# A nanobody on the surface of a PqqD family chaperone

Let's begin with the surface our binder covers. The target is a bacterial PqqD family chaperone from lasso peptide biosynthesis. On one side of the patch, a strand offers its backbone for hydrogen bonding. On the other, helices present a mix of hydrophobic, polar and acidic side chains.

Here is the target: MTPLKTNLLALHAVVVATQGQISSNLAGEAVILDLASGVYYGLNEVGAKIWHLIQQPCTIQTIQQSLLQEYDVEPEICTQDLLQLLQELQAAGLINISHETPA

And here is our starting nanobody: ELQLVESGGGLVQAGGSLTVSCAASGRTLSDFRLGWSRQAPGKERELVAGISSSGRTFYADSVKGRFTISRDNAKNTLYLQMNSLKPEDTAMYYCAALNPYLSLMDTLDFYPYWGQGTQVTVSG

This is the structural model for those sequences.
Amino acid sequence: MTPLKTNLLALHAVVVATQGQISSNLAGEAVILDLASGVYYGLNEVGAKIWHLIQQPCTIQTIQQSLLQEYDVEPEICTQDLLQLLQELQAAGLINISHETPA
Amino acid sequence: ELQLVESGGGLVQAGGSLTVSCAASGRTLSDFRLGWSRQAPGKERELVAGISSSGRTFYADSVKGRFTISRDNAKNTLYLQMNSLKPEDTAMYYCAALNPYLSLMDTLDFYPYWGQGTQVTVSG
């Protein structure tokens, strides 16, 4: 399986949360419970924002732009941290990432 | 990119104290949730202490009350103060950093930044 971070050149890839977990928002943070494994994951305020955005299909570019608009962060660092997070969430089975081919 | 280099390990007698350090470069540590892990010979790596960006701390039961994690953002350095050391604390100690968007995690799978480690040996 090709890791996302080694092949992701496309801010056009589409991300969406998978089925089979319960999540809640608490004080601006998020907790995700994977019902199949019984494992939970914690996301801080920015991570919770990302999780909220991907409850519906959302391009990585859209996520990135939303973060840069709301937070004072370097675009290159934001992108690096975002892509690494998405790779880890995908490896945990919490999200799907798809690469649409243009028509 | 974030690079982490541990130091301060060595040989210490049981009951003694030691502080290990982790110097960071490439990124400021204040953006990260940070942790210390250790791996004893023949054992799995375990997370022993963590500290959030806001300063909240976590400790494994095996070290609680004996170890203290701290950081100095001005020096871009993470510390682990180890007191009342026991022979079973003998291990390679690694500092680690969690993705800036995660809260503290109880699993090592989400700590993508690791140093090369510093050896702590506790003689009985």

Numbering runs sequentially along each chain, without an antibody scheme. Every structure and binding effect here is computed rather than measured.

The nanobody meets this patch mostly through its third binding loop, CDR3, with CDR1 adding a salt bridge. Each variant makes one substitution in the best design so far, which we'll call the template.

## 1. Met105Val

Met105Val versus the starting template: the predicted binding advantage goes to the variant. In CDR3, either side chain rests against the target's Tyr41, so the gains lie elsewhere. The binder's Asp106 and Thr107 now reach target Tyr40 and Val39, and its Tyr101 hydrogen-bonds to the backbone of target Cys78. Valine favors extended backbones, which may help the loop settle along the strand. We keep it.

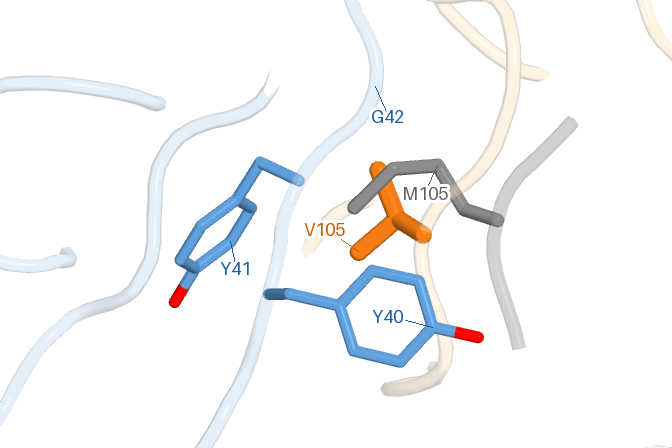
Met105Val, with the old side chain in gray, the new one in orange, and target Tyr40, Tyr41 and Gly42 in blue. Here and below, any dashes link polar atoms that lie close in one sampled model; the description keeps to bonds found in a majority of the models.

## 2. Pro100Thr

For the binder in complex with the target, Pro100Thr is predicted to be a strongly affinity-reducing change. This CDR3 proline lies against target Asp81 while its backbone hydrogen-bonds to target Asn44. The threonine variant has no reliable pose, so we can only infer that proline's rigid ring helps shape the loop. Proline stays.

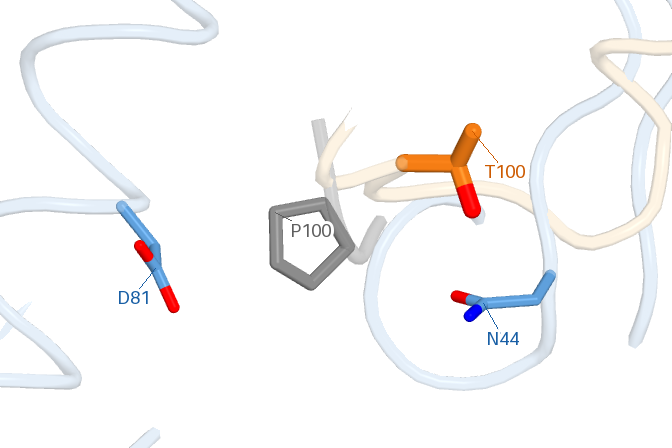
Pro100Thr laid onto the template's pose, with target Asn44 and Asp81.

## 3. Tyr101Leu

Tyr101Leu greatly weakens predicted binding. In the template, this CDR3 tyrosine nestles among the target's Val46, Gly47, Ile50, Asp81, Leu82 and Leu85, and hydrogen-bonds to the backbones of Asn44 and Cys78. With leucine, the binder cannot be placed with confidence. Leucine is hydrophobic but shorter, with no ring or hydroxyl, which suggests that greasiness alone is not enough here.

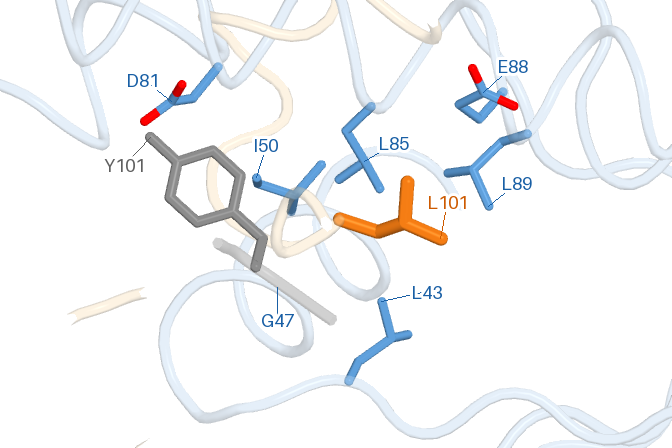
Tyr101Leu overlaid on the template's pose, among target residues including Ile50, Asp81 and Leu85.

## 4. Phe110Trp

Phe110Trp versus the template: advantage to the template in computed binding. This CDR3 phenylalanine touches the target's Tyr41, Glu88, Leu89 and Ala92. Tryptophan keeps them all and reaches Leu94 too, but the binder's Asp106 and Thr107 let go of target Tyr40 and Val39. Perhaps making room for the larger ring pulls the neighboring stretch away from the strand.

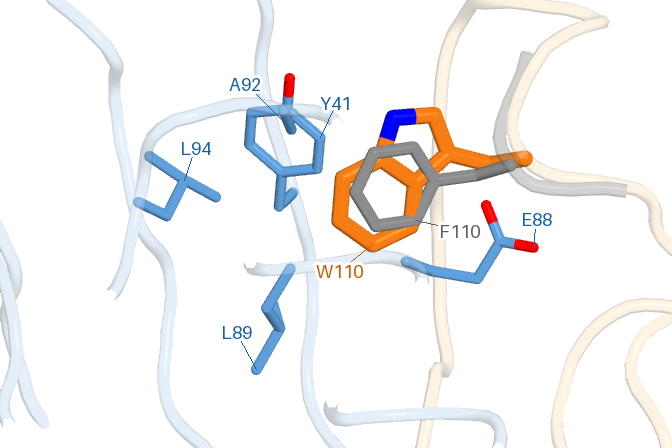
Phe110Trp with target Tyr41, Glu88, Leu89, Ala92 and Leu94.

## 5. Tyr101Ala

In the modelled complex, Tyr101Ala is a sharply affinity-reducing change. Alanine leaves just a methyl group where tyrosine reaches in among the target's Val46, Ile50, Leu82 and Leu85, and no dependable pose emerges. Its backbone could in principle still bond to target Asn44, so the missing side chain is the likely cause.

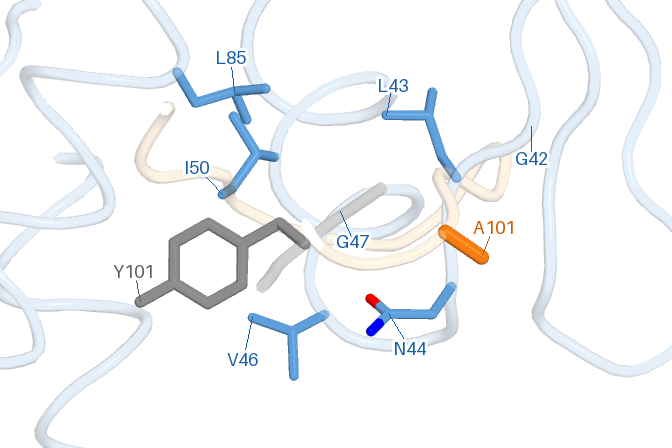
Tyr101Ala laid onto the template's pose, near target Asn44, Val46, Ile50 and Leu85.

## 6. Tyr101Arg

Tyr101Arg is expected to weaken binding severely. Arginine has plenty of length, but it would bring a positive charge into tyrosine's largely hydrophobic surroundings, and the target's nearby Asp81 apparently does not compensate. That remains an inference, because the variant's position on the target is uncertain. The template keeps its tyrosine.

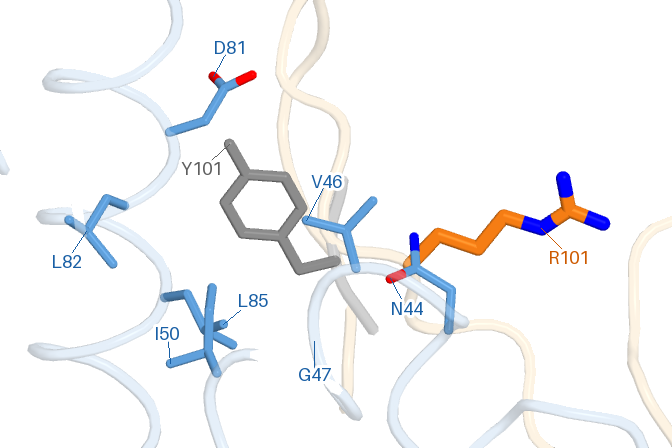
Tyr101Arg with target residues including Val46, Ile50, Asp81 and Leu82.

## 7. Leu102Thr

Leu102Thr against the template: a large predicted advantage to the template. One step along CDR3, this leucine sits against the target's Leu43 and Leu85, between strand and helix. Threonine is shorter and more polar, and probably cannot complete that hydrophobic cluster, though we have no trustworthy pose to check.

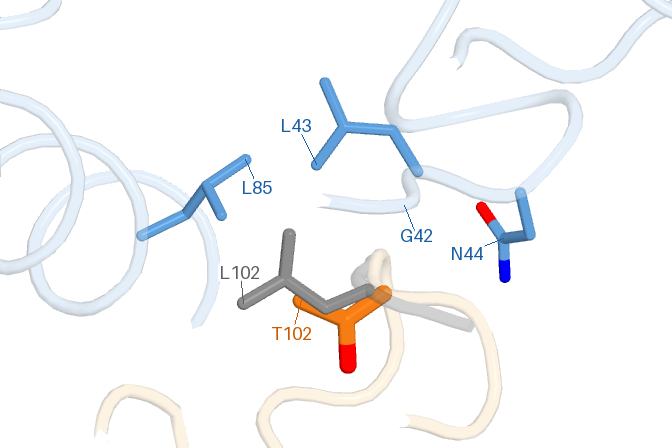
Leu102Thr with target Gly42, Leu43, Asn44 and Leu85.

## 8. Asn99Arg

For the bound nanobody, Asn99Arg is computed to be a strongly affinity-reducing substitution. This CDR3 asparagine hydrogen-bonds to the target's Gln84 and the backbone of Asp81, and leans on Leu85. Arginine might look attractive near an aspartate, yet it leaves the binding arrangement unresolved. A short amide plausibly fits this close to the helix where a long side chain cannot.

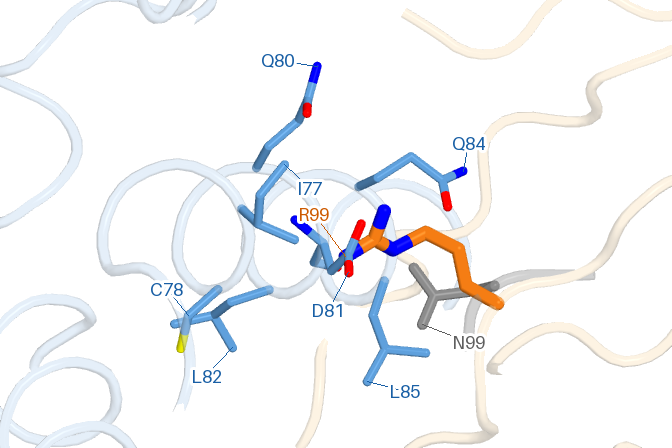
Asn99Arg overlaid on the template's pose, near target Asp81, Gln84 and Leu85.

## 9. Phe110Met

Phe110Met improves predicted binding. Methionine holds on to the target's Tyr41 and Glu88 but gives up Leu89 and Ala92, and the binder's Asn99 loses its hydrogen bond to target Gln84. So the contacts don't explain the gain. Recalling tryptophan, we might suspect that a slim, flexible side chain fits more easily than a rigid ring. Methionine joins the template.

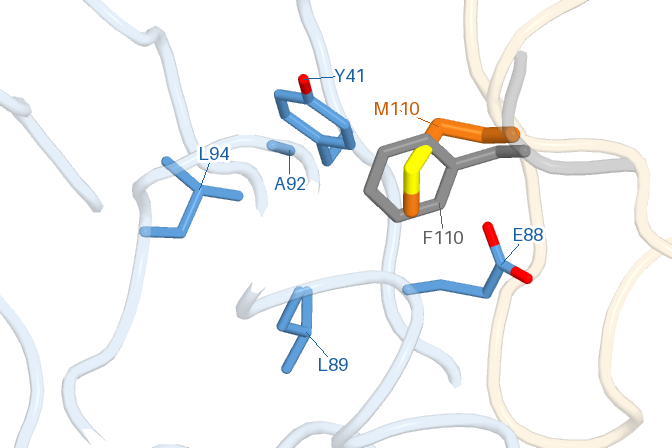
Phe110Met with target Tyr41, Glu88, Leu89, Ala92 and Leu94.

## 10. Pro112Tyr

Pro112Tyr versus the template: modelled binding favors the template. Late in CDR3, proline touches the target's Gln84, and tyrosine extends that contact to Glu88. Meanwhile, the backbone hydrogen bond between binder Asp106 and target Tyr40 disappears. The bulky ring may gain its helix contact at the expense of pairing along the strand.

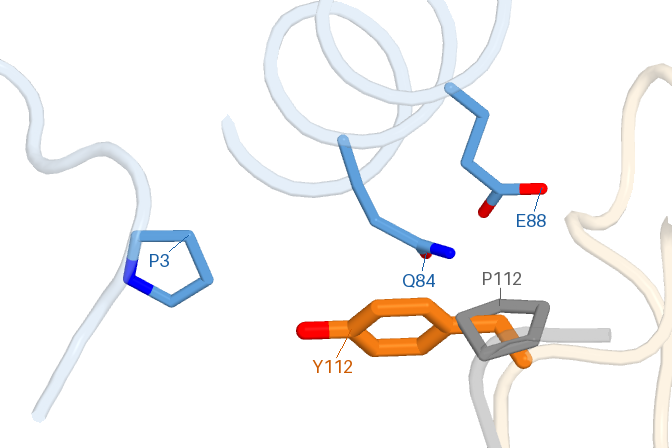
Pro112Tyr with target Pro3, Gln84 and Glu88.

## 11. Arg33Ala

For the binder on its target, Arg33Ala is predicted to be an affinity-enhancing change. Neither residue at this CDR1 position makes lasting contact with the target. Over in CDR3, however, Asn99 regains its hydrogen bond to target Gln84, Ser103 meets target Asn44, and Pro112 meets target Glu88. The effect looks indirect, perhaps because removing a long, charged side chain gives CDR3 room to settle. We carry alanine forward.

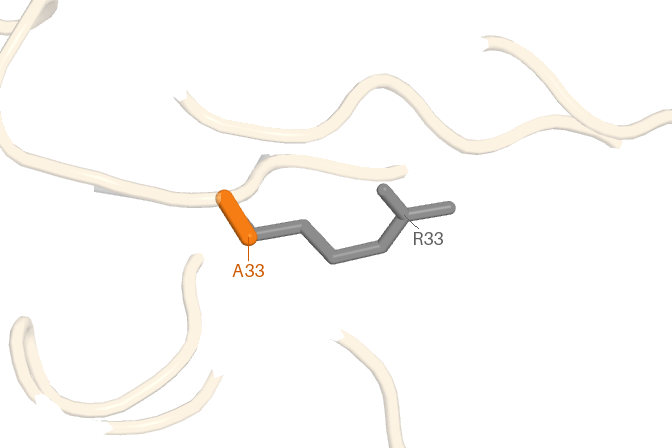
Arg33Ala, with no target residue near enough to be drawn.

## 12. Pro112Ile

Pro112Ile improves computed binding. Like proline in the current template, isoleucine lies against the target's Gln84 and Glu88. Elsewhere, Arg56 in CDR2 gains a salt bridge to target Glu29, and binder Asp106 reaches target Val39. In exchange, binder Ser103 loses a hydrogen bond to target Gly42 and its contact with Asn44, and binder Tyr113 stops packing against target Gln84. Isoleucine may relax proline's backbone constraint without tyrosine's bulk. It enters the template.

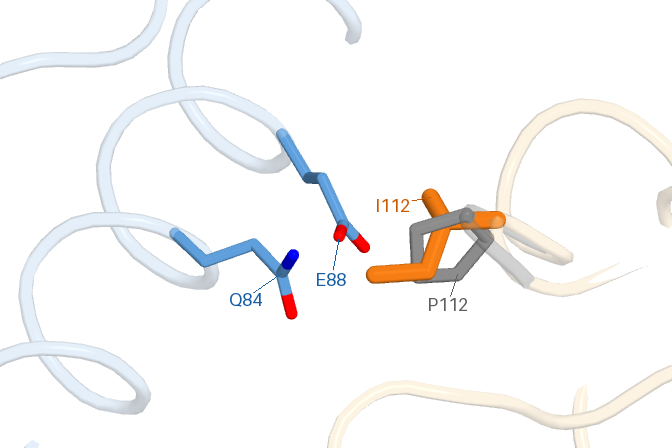
Pro112Ile with target Gln84 and Glu88.

## 13. Arg27Trp

Arg27Trp versus the template: the template has the predicted advantage. This CDR1 arginine forms a salt bridge with the target's Asp81. Tryptophan finds no stable contact to replace it, and binder Asn99 also loses its bond to target Gln84. The simplest reading is that positive charge serves better than an aromatic surface beside this acidic residue.

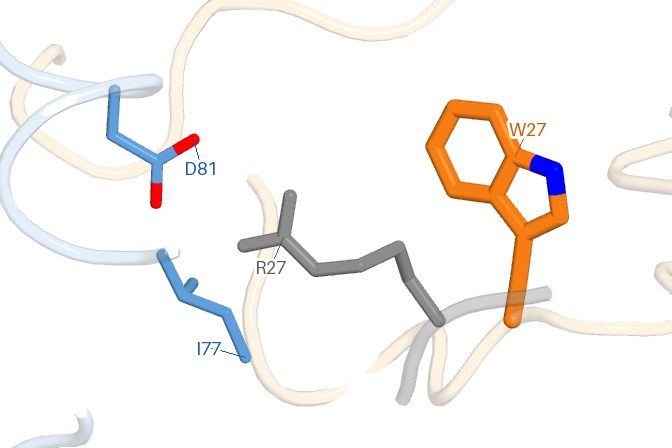
Arg27Trp with target Ile77 and Asp81.

## 14. Met110Arg

In the complex, Met110Arg is expected to be an affinity-reducing change. Arginine stays on the target's Tyr41 and hydrogen-bonds to the backbone of Tyr40, but loses Glu88 despite their opposite charges. The binder's Arg27, Leu102 and Asp106 gain contacts with target Ile77, Tyr41 and Tyr40, respectively. However, Leu102 leaves target Leu43, and binder Asn99 and Leu104 lose hydrogen bonds to target Gln84 and Gly42. The charged group seems to shift the loop into a poorer fit, and methionine stays.

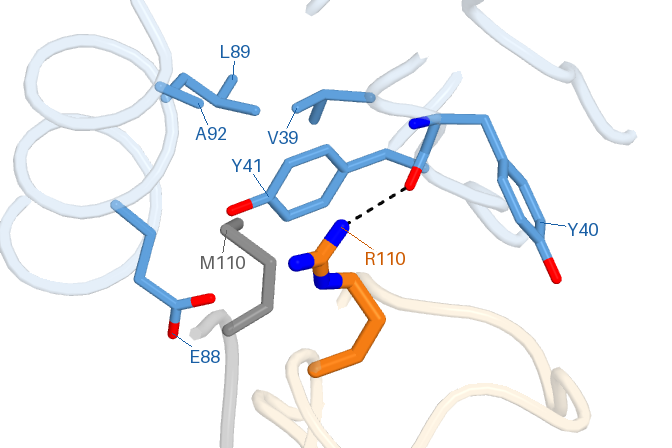
Met110Arg with target residues including Tyr40, Tyr41 and Glu88.

## 15. Leu104His

Leu104His weakens modelled binding. This CDR3 leucine pairs backbone to backbone with the target's Gly42. Histidine instead rests on Tyr40 and bonds to its backbone. Binder Tyr101 and Ser103 pick up target Gly47 and Asn44, but binder Val105 leaves target Tyr41, and the hydrogen bonds from Asn99 to target Gln84 and from Tyr101 to target Cys78 vanish. The new attachment may draw the loop out of alignment.

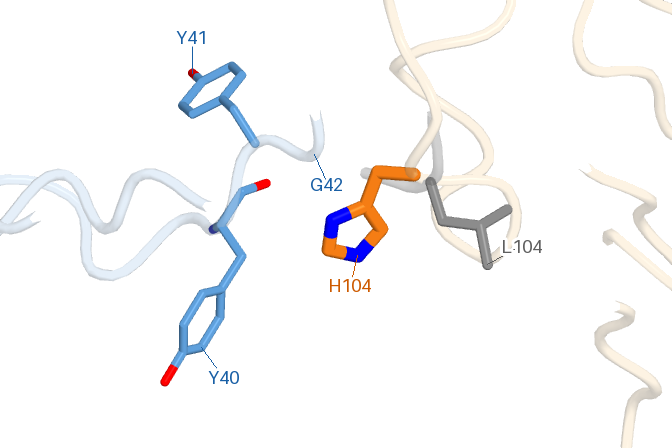
Leu104His with target Tyr40, Tyr41 and Gly42.

## 16. Asn99Phe

Asn99Phe against the template: predicted binding favors the template by a wide margin. Phenylalanine spreads over the target's Gln84, Leu85 and Glu88, but loses asparagine's hydrogen bonds. Although binder Ser103 gains target Asn44, its neighbors Tyr101, Leu102 and Leu104 lose their links to target Cys78, Leu43 and Gly42. Together with arginine, this suggests that position 99 needs a small, polar side chain.

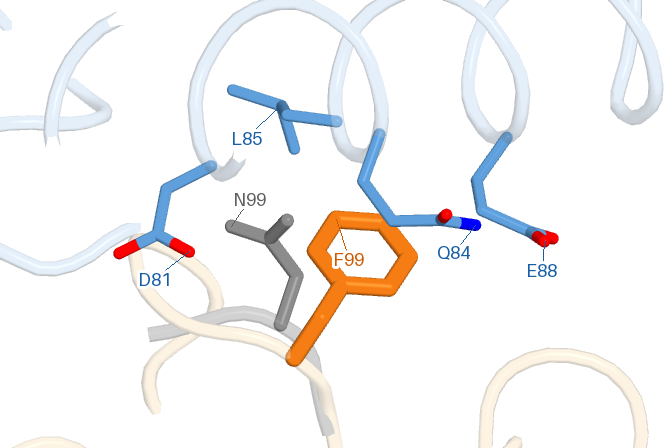
Asn99Phe with target Asp81, Gln84, Leu85 and Glu88.

## 17. Tyr101Gln

For the binder in complex with the target, Tyr101Gln brings a large drop in computed affinity. Glutamine keeps the backbone bond to target Asn44 and touches Val46, Gly47, Asp81 and Leu85, but misses Ile50, Leu82 and the bond to Cys78. Binder Ser103 gains contacts with target Gly42 and Asn44, while binder Asn99 and Tyr113 lose hydrogen bonds to target Gln84. Like leucine, alanine and arginine, glutamine apparently cannot replace a rigid ring tipped with a hydroxyl.

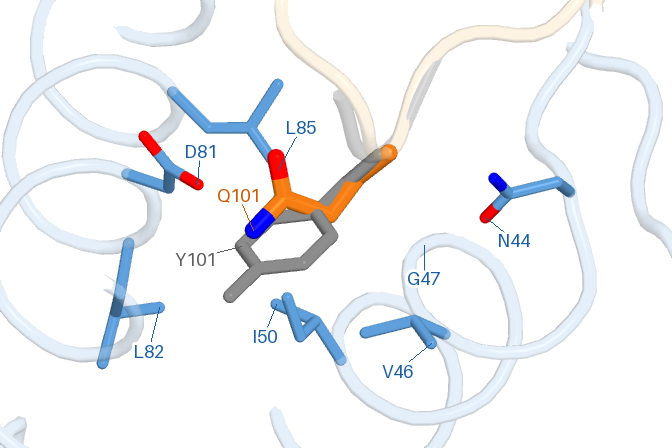
Tyr101Gln with target residues including Asn44, Ile50, Leu82 and Leu85.

## What this target wants from a binder

The best design overall is Arg33Ala/Met105Val/Phe110Met/Pro112Ile. It is predicted to bind far better than the start, with a confidently modelled interface.

Here is its sequence: ELQLVESGGGLVQAGGSLTVSCAASGRTLSDFALGWSRQAPGKERELVAGISSSGRTFYADSVKGRFTISRDNAKNTLYLQMNSLKPEDTAMYYCAALNPYLSLVDTLDMYIYWGQGTQVTVSG

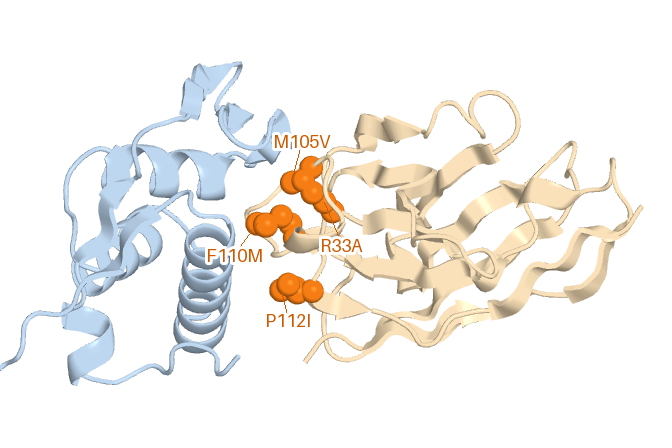
The whole final complex, with the target in pale blue, the binder in pale orange, and side chains that differ from the start as orange spheres.

So what do the predictions favor? Above all, they favor preserving binder positions 99 to 102, which appear to carry the interface. That means a small hydrogen-bonding asparagine at 99, proline at 100, tyrosine reaching between the helices at 101, and leucine at 102 against the target's Leu43 and Leu85. Every substitution tried there carries a large predicted cost.

Next, they favor laying binder residues 103 to 107 along the strand, with leucine at 104, compact valine at 105, and backbone hydrogen bonds to target Gly42 and Tyr40. Medium-sized, nonaromatic hydrophobic side chains do best at binder positions 110 and 112, and a small alanine does better than arginine at 33. Outside CDR3, the binder's Arg27 and Arg56 pair with target Asp81 and Glu29, although only Arg27 is tested by substitution.

Finally, the predictions argue against bulky rings at 99, 110 and 112, and against arginine at 99, 101 or 110, even with an acidic target residue close by. Several variants add a local contact and still fare worse, so we should judge each side chain by what happens to the whole loop.